Reading an antibody interface on a DUF952 protein

The target is a DUF952 domain-containing protein from Actinomycetes, and the sequence used here may be just one domain of it. The site spans helices, strands and loops, and it mixes acidic side chains with aromatic and aliphatic ones. The binder is an antibody Fv, made of a heavy and a light variable domain.

Target sequence: MTIYHIAARSSWDAAVATGEYRVSTLEQSLDEVGFIHASFADQIAGTADRFYRPAAEAGVRLCVLVIDEDSVRAAGTEIREEAGNGQRFPHIYGPLATDCVTEVREAAFGADGAFRY

Starting design: VH: QVQLQQSGPRLVRPSQTLSLTCAISGDSVGASGVSWSWIRQSPSRGLEWLGRTFQVLYWHNDYAVSVKSRITVNPDTSRNQFTLQLNSVTPEDTALYYCARTASVRVGGVRVREFYWGQGTLVTVSS VL: QSALTQPASVSGSPGQSITISCTGTSSDGRIGDSVNWYQQHPDKAPKVLLYEVSKRPSGVSSRFSGSKSGNTASLTISGLQAEDQADYHCSSRRIPQREVFGGGTKLTVL

This is the structural model for those sequences.
Amino acid sequence: MTIYHIAARSSWDAAVATGEYRVSTLEQSLDEVGFIHASFADQIAGTADRFYRPAAEAGVRLCVLVIDEDSVRAAGTEIREEAGNGQRFPHIYGPLATDCVTEVREAAFGADGAFRY
Amino acid sequence: QVQLQQSGPRLVRPSQTLSLTCAISGDSVGASGVSWSWIRQSPSRGLEWLGRTFQVLYWHNDYAVSVKSRITVNPDTSRNQFTLQLNSVTPEDTALYYCARTASVRVGGVRVREFYWGQGTLVTVSS
Amino acid sequence: QSALTQPASVSGSPGQSITISCTGTSSDGRIGDSVNWYQQHPDKAPKVLLYEVSKRPSGVSSRFSGSKSGNTASLTISGLQAEDQADYHCSSRRIPQREVFGGGTKLTVL
């Protein structure tokens, strides 16, 4: 099953150098939060609007990490689906090995305000 | 400047609920990238992290295993504060209780962390 | 249970350097990347001296430095001053989410 993570491009580039991605959100690390916040496909636009639009407007380059859930579990990392704000979100309880990311998509808000990735 | 002001009773009877409040000035309890924690300190146990509340899209809680069945930490956005409730207290819960704010902010694109602690409240649990 | 080991006490003379260690226990064998150091004077709240092993918050003297090698983090205080006499605590955050503290180290300045 595929899950998605909205990342700063610079954070992904740093993770490639070490083989391991450790950011939960733009402002908070895995160590601070305890998990990496992720989304199902139908949750990406809402997550971007609520949390990532100010960063994009401030010039942060965004990308979407396309993550193979089975590869994450095979690496020994737990994924929990946990409730929040009337929805359930996938949370990755550990560092994300970069080889579990099958695709990195450039992402941005268009002139119409829609998040595209 | 962020300040944390603690309030609550200083004497609690065994089996009752310990309740403490941490009022925030200079920031919003709902601010992004901020963790609102309770830590206690006693001679026998030293410093002991109890739990926190924090907002990543929505409110989350983390609690120490030793108190997880008895603890609640809640934000209160209307009063700009956060609270500790610890149920079914015993004399082992006698300690100096601190609230704390830990935040990650970006300054010129560099992530920096900020820390503020309340003044501490000594709570005695005895009959 | 006890996750981090610190020496119970250390001492030094004014102007000298001292180092305080913080070592993870063998039960999980690891000290995390998020190692903090705290200074606590009598009757005061702890003050963060270092976070993420070696980073200083605003207003903390460069006399305080930190490092980590293997499963041991170290706080070094150079140019020791009388006001450095205090308790020093380390902490580390482990996954899944739990902050744990060392037992603390009393520094005496002679």

Binder residues carry the prefix H: for the heavy chain or L: for the light chain, and residues without a prefix, such as E32, belong to the target. Numbering runs sequentially along each chain and follows no antibody scheme. All structures and binding effects here are computed predictions, not experimental findings. Each variant is built on and compared with the incumbent, the best design so far, which at first is the starting design.

The first variant is H:Y58→N, in CDR-H2, where the tyrosine lies against G84, N85 and F89. Once this edit is introduced, the predicted interaction weakens greatly. The variant cannot be placed on the target with confidence, so its contacts are unknown. A broad ring can cover both the exposed backbone at a glycine and a neighbouring phenylalanine, which small, polar asparagine probably cannot do. The edit is dropped.

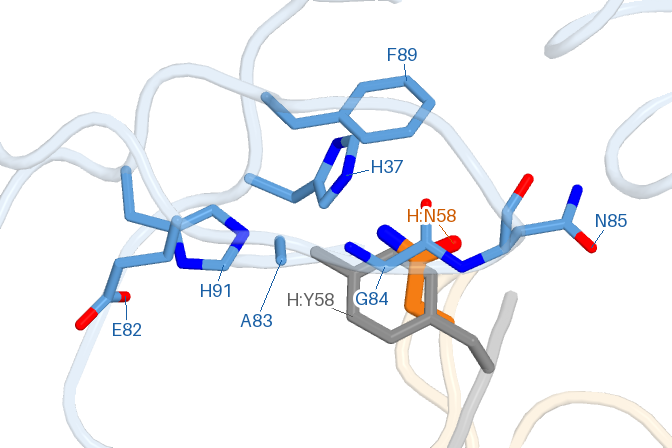
H:Y58→N near target H37, G84, N85, F89 and H91, with the old side chain in gray, the new one in orange and the target's residues in blue. Each close-up shows one of several predicted models, with close polar atoms joined by dashes; the description keeps to bonds found in a majority of the models.

L:Q97→D puts a negative charge in CDR-L3, replacing a glutamine that has no steady contact with the target. With it applied, predicted binding is roughly maintained. The aspartate finds no partner either, which may explain why the site's acidic residues tolerate it. The incumbent stays.

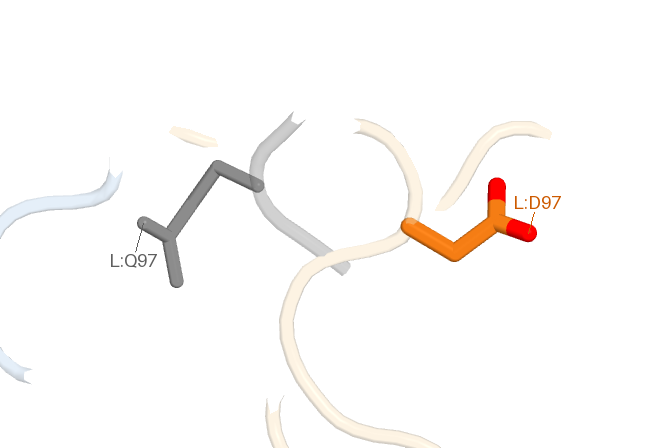
L:Q97→D, with the old binder laid onto the new pose and no target residue near enough to draw.

H:Y58→I/H:H60→K replaces two rings in CDR-H2, the tyrosine on G84, N85 and F89 and the histidine on F35. Within the binder, this pair sharply decreases predicted affinity. No reliable pose emerges, and both edits are discarded. Neither branched isoleucine nor flexible, charged lysine offers a flat face to the target's phenylalanines. That is a plausible cause, although the loss cannot be divided between the two edits.

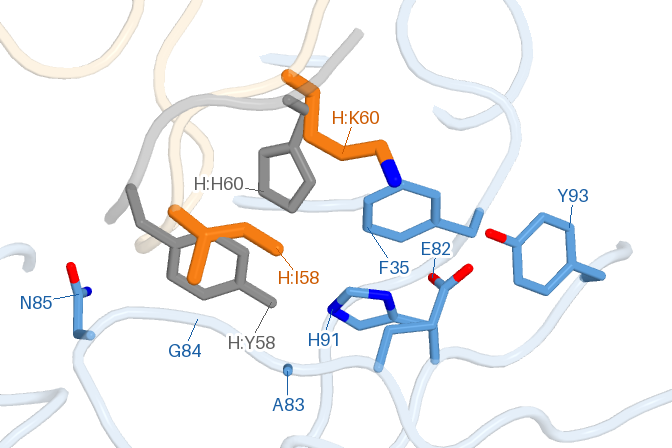
H:Y58→I/H:H60→K, shown with target F35, E82, G84, N85, H91 and Y93.

L:Q97→T exchanges the unengaged CDR-L3 glutamine for a shorter, branched polar residue. When you put it into the binder, computed affinity holds about level. The threonine now rests against G34, so an added contact does not necessarily improve a design. The glutamine is retained.

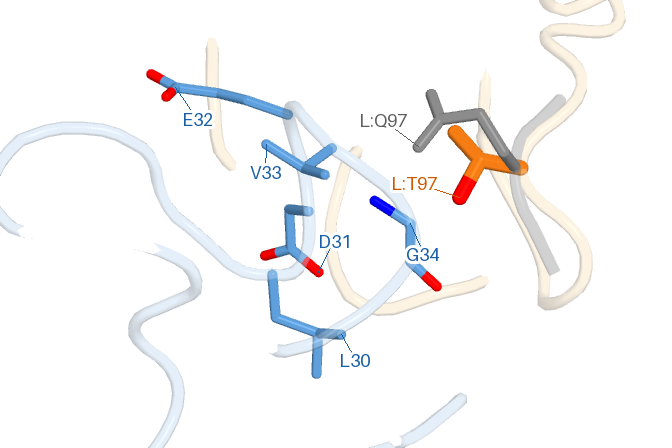
L:Q97→T beside the target stretch from L30 to G34.

H:Y58→V/L:I95→N alters both chains, taking the tyrosine off G84, N85 and F89 and a CDR-L3 isoleucine off L30. Once the pair is introduced, the modelled interaction becomes far weaker. There is no trustworthy pose to inspect, and neither edit is kept. Both remove nonpolar surface. The other H:Y58 replacements make the missing ring the likelier cause, but the light-chain edit may contribute.

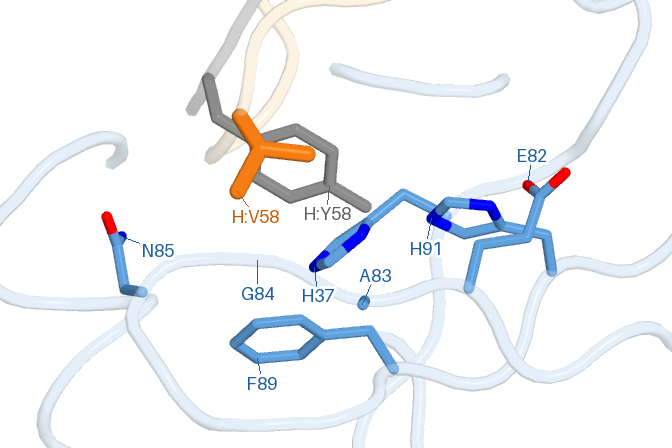
The H:Y58→V edit among target H37, G84, N85, F89 and H91.

H:G33→F adds a large ring in CDR-H1, where the glycine only grazes Q28. With it applied, predicted binding is reduced, and the pose is too uncertain to read. There may be no room for phenylalanine here, or the loop may need the backbone freedom that glycine allows. The glycine stays.

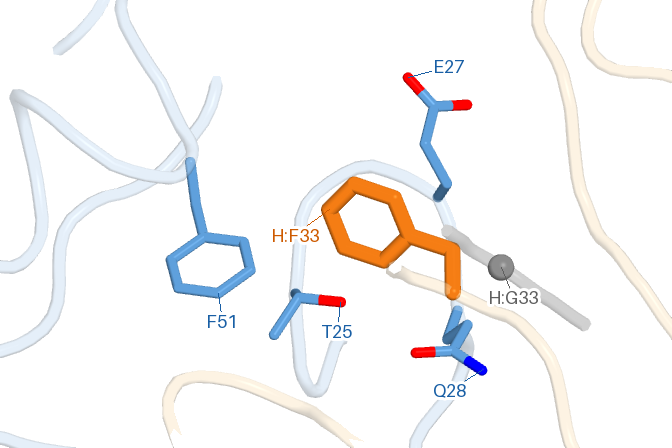
H:G33→F with target T25, E27, Q28 and F51.

H:L57→T changes the CDR-H2 leucine that nestles against H37 and F51. This edit greatly decreases the binder's expected affinity and leaves no dependable pose. Threonine is shorter and more polar, so it presumably covers these target rings poorly. The starting design remains the incumbent.

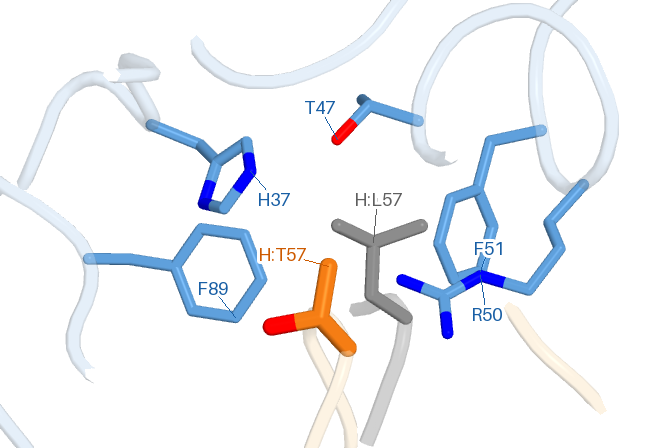
H:L57→T with target H37, T47, R50, F51 and F89.

H:R111→K swaps one positive residue for another in CDR-H3, where the arginine forms a salt bridge with E32. When you put lysine here, predicted affinity rises. The salt bridge persists, so the contacts do not explain the gain, though lysine's compact charged tip may fit more easily beside H:R113, which also pairs with E32. This variant becomes the incumbent.

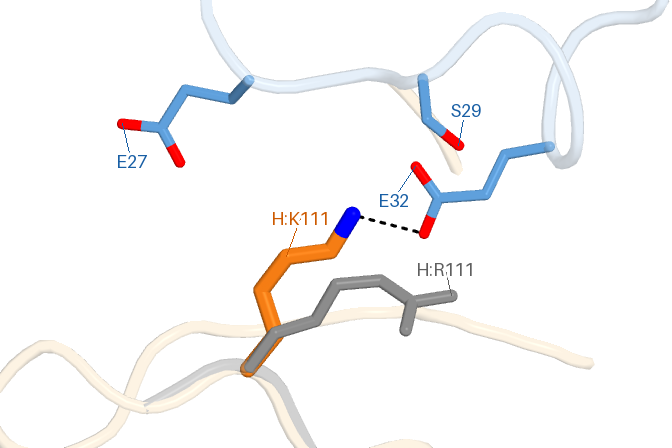
H:R111→K near target E27, S29 and E32, with the old binder laid onto the new pose.

H:F54→L/H:L57→F trades side chains within CDR-H2. In the incumbent, H:F54 touches V33, while H:L57 touches T25, H37 and F51. Once both edits are introduced, the computed interaction strengthens. H:L54 still meets V33, and H:F57 keeps the leucine's partners while also reaching Y52. Elsewhere, H:V56 leaves V33, L:I95 leaves L30, and H:R106 loses a salt bridge with E27. Fuller coverage of the aromatic patch could outweigh those losses, but neither edit is tested alone. Both are carried forward.

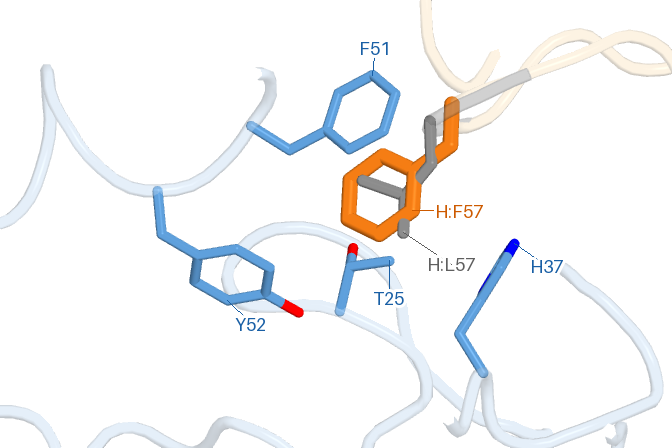
The H:L57→F edit with target T25, H37, F51 and Y52.

H:F57→L/L:I95→P replaces the phenylalanine on T25, H37, F51 and Y52, along with an isoleucine that now leans on Y93. With the pair applied, binding is predicted to stay about the same. H:L57 gives up Y52, and the proline makes no lasting contact. Meanwhile H:V56 regains V33, H:R106 regains E27, and L:R98 hydrogen bonds to the backbone of D31. These gains may compensate, or leucine may simply serve about as well as phenylalanine, which cautions against crediting the previous improvement to H:F57 alone. The incumbent is unchanged.

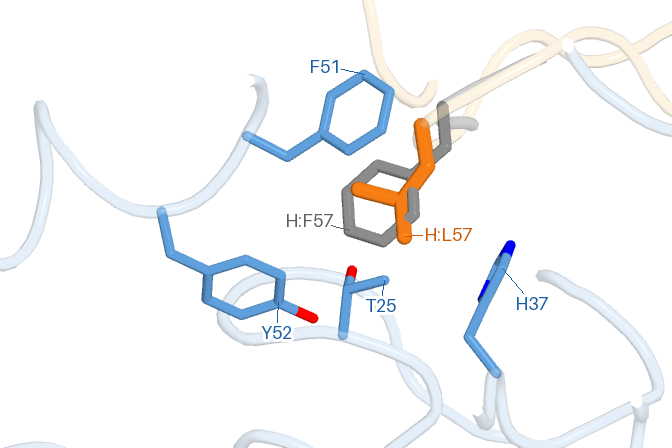
The H:F57→L edit with target T25, H37, F51 and Y52.

H:V56→L lengthens a CDR-H2 valine that sits against T25, Q28 and H37 and makes a backbone hydrogen bond to H37. Within the binder, this edit lowers predicted affinity. Leucine keeps T25 and Q28 and reaches V33, but it loses both the packing and the hydrogen bond with H37. H:Y58 also comes away from H37, although H:R106 picks up its salt bridge with E27. The longer side chain seems to lift the loop off the target histidine. Valine is kept.

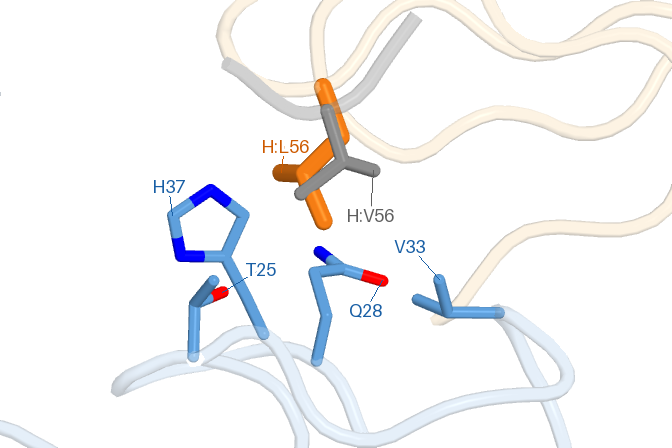
H:V56→L among target T25, Q28, V33 and H37.

H:R52→H shortens a CDR-H2 arginine that hydrogen bonds to the backbone of E32 and V33. When you put histidine here, modelled affinity rises. The new residue has no steady target contact, and H:R113 loses a salt bridge with D31. However, H:H60 now packs against E82 and hydrogen bonds to it, and L:I95 returns to L30. The benefit is therefore probably indirect, with the smaller residue letting its neighbours settle onto the target. The edit joins the incumbent.

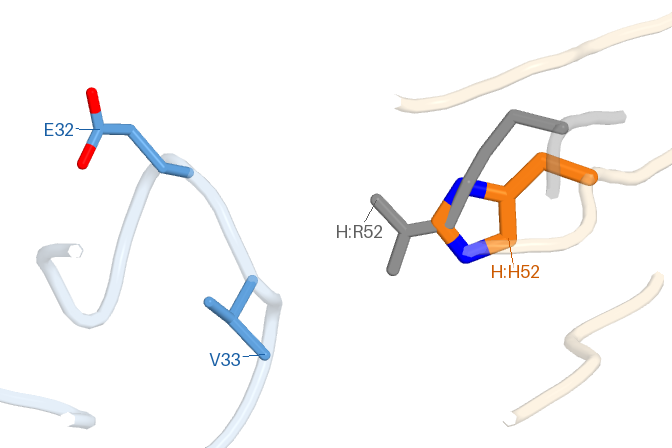
H:R52→H with target E32 and V33.

H:F57→S/H:Y58→I replaces two adjacent aromatics. The phenylalanine covers T25, H37, F51 and Y52, while the tyrosine lies against H37, G84, N85, F89 and H91 and hydrogen bonds to H91. Once these edits are introduced, the predicted interaction weakens severely. The pose shifts, leaving serine just brushing N85 and isoleucine on E82, A83 and G84. H:V56 trades T25 and H37 for V33, and L:Q97 picks up D31 and G34. The two large side chains together appear to seat the loop on the aromatic patch, and both are retained.

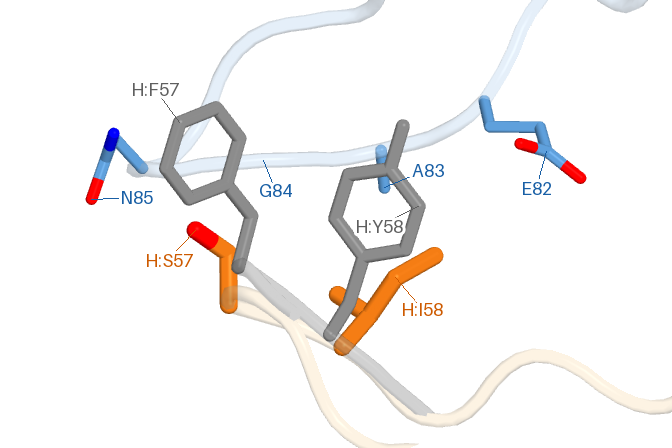
H:F57→S/H:Y58→I near target E82, A83, G84 and N85, with the old binder laid onto the new pose.

L:R98→P removes a CDR-L3 arginine that hydrogen bonds to the backbone of V33. With it applied, expected binding is essentially maintained. Proline does not engage the target, and H:H60 stops packing against E82, which suggests that neither lost contact carries much weight. The edit is not adopted.

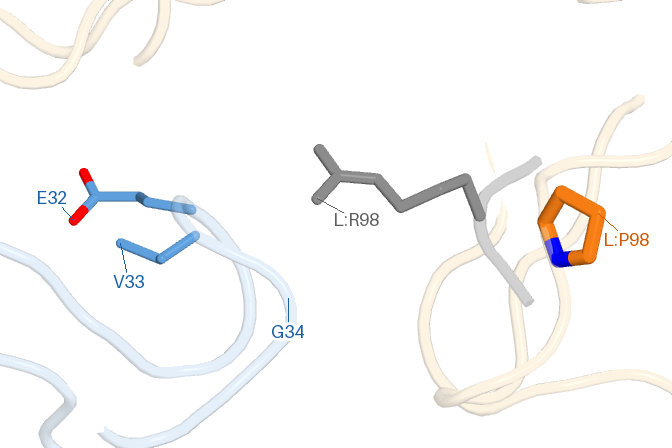
L:R98→P with target E32, V33 and G34.

L:R93→N neutralises another CDR-L3 arginine, which in the incumbent makes only glancing contact with D31. This edit leaves the binder's predicted affinity much as it is. Asparagine hydrogen bonds to the backbone of D31, and the negative L:E52 no longer sits close to that aspartate, but H:H60 loses its hydrogen bond to E82. The gains and the loss may cancel. The incumbent stands.

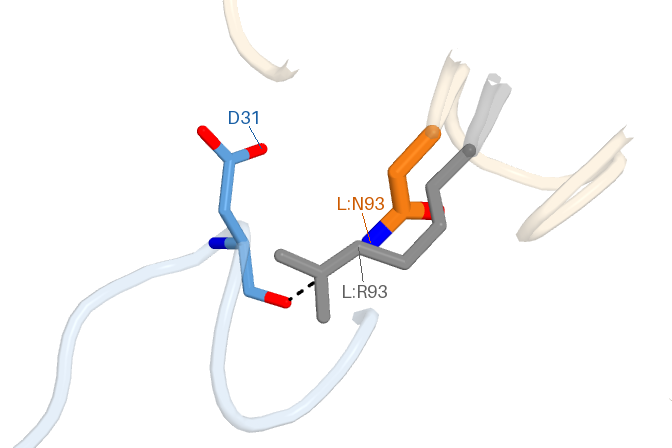
L:R93→N beside target D31.

H:S104→R puts a long, positive side chain in place of a CDR-H3 serine that hydrogen bonds to E32. When you make this edit, computed affinity falls. The arginine does form a salt bridge with E32, but H:K111 exchanges its hydrogen bond to the backbone of E27 for a salt bridge with that residue, and H:H60 loses its hold on E82. Since E32 already pairs with H:K111 and H:R113, another cation probably brings more crowding than attraction. Serine stays.

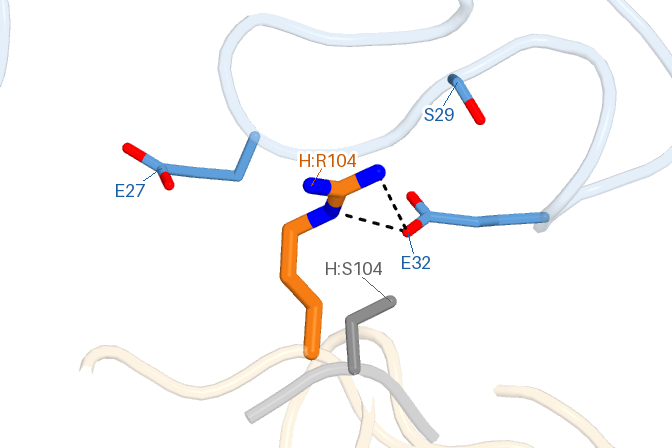
H:S104→R with target E27, S29 and E32.

H:V105→I slightly enlarges a CDR-H3 valine that has no consistent contact with the target. Once it is introduced, the modelled interaction persists almost unaltered. Isoleucine makes no steady contact either, so its extra carbon presumably has no target surface to cover. The edit is not carried forward.

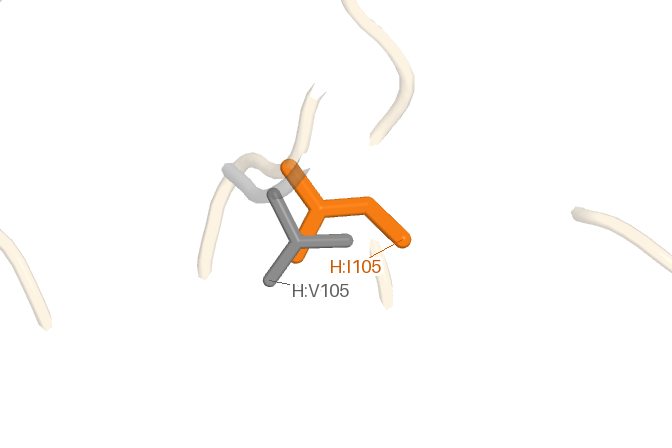
H:V105→I, with no target residue close enough to be shown.

The best design overall carries H:R52→H/H:F54→L/H:L57→F/H:R111→K. It is predicted to bind far better than the starting design, and its interface is modelled with confidence.

Final design: VH: QVQLQQSGPRLVRPSQTLSLTCAISGDSVGASGVSWSWIRQSPSRGLEWLGHTLQVFYWHNDYAVSVKSRITVNPDTSRNQFTLQLNSVTPEDTALYYCARTASVRVGGVKVREFYWGQGTLVTVSS VL: QSALTQPASVSGSPGQSITISCTGTSSDGRIGDSVNWYQQHPDKAPKVLLYEVSKRPSGVSSRFSGSKSGNTASLTISGLQAEDQADYHCSSRRIPQREVFGGGTKLTVL

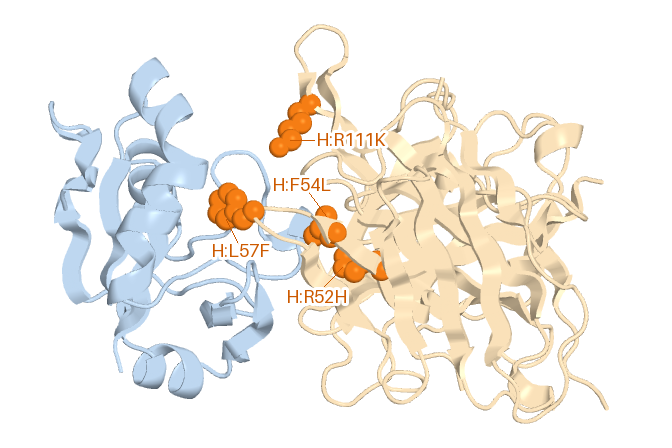
The whole final complex, with the target in pale blue, the binder in pale orange and the side chains that differ from the start as orange spheres.

Above all, the predictions favor a CDR-H2 that fits the target's aromatic surface. That means tyrosine at H:58, lying against H37, G84, N85, F89 and H91, and a large nonpolar residue at H:57, either phenylalanine or leucine, against T25, H37 and F51. Every variant that replaces the tyrosine or puts a small polar residue at H:57 fares far worse. Valine suits H:56 better than leucine, apparently by keeping the loop on H37, and histidine is preferred to arginine at H:52. The best design also has leucine at H:54 on V33 and histidine at H:60 near F35, E82 and Y93, although no variant isolates either choice.

Around the acidic E32, the predictions favor a small hydrogen-bonding serine at H:104 and lysine at H:111, alongside the unedited arginine at H:113. They disfavor adding another arginine at H:104 or a bulky ring at H:33. The single edits tried at H:105, L:93, L:97 and L:98 make little difference, so predicted binding seems to rest mainly on close CDR-H2 packing and an uncrowded set of partners for E32.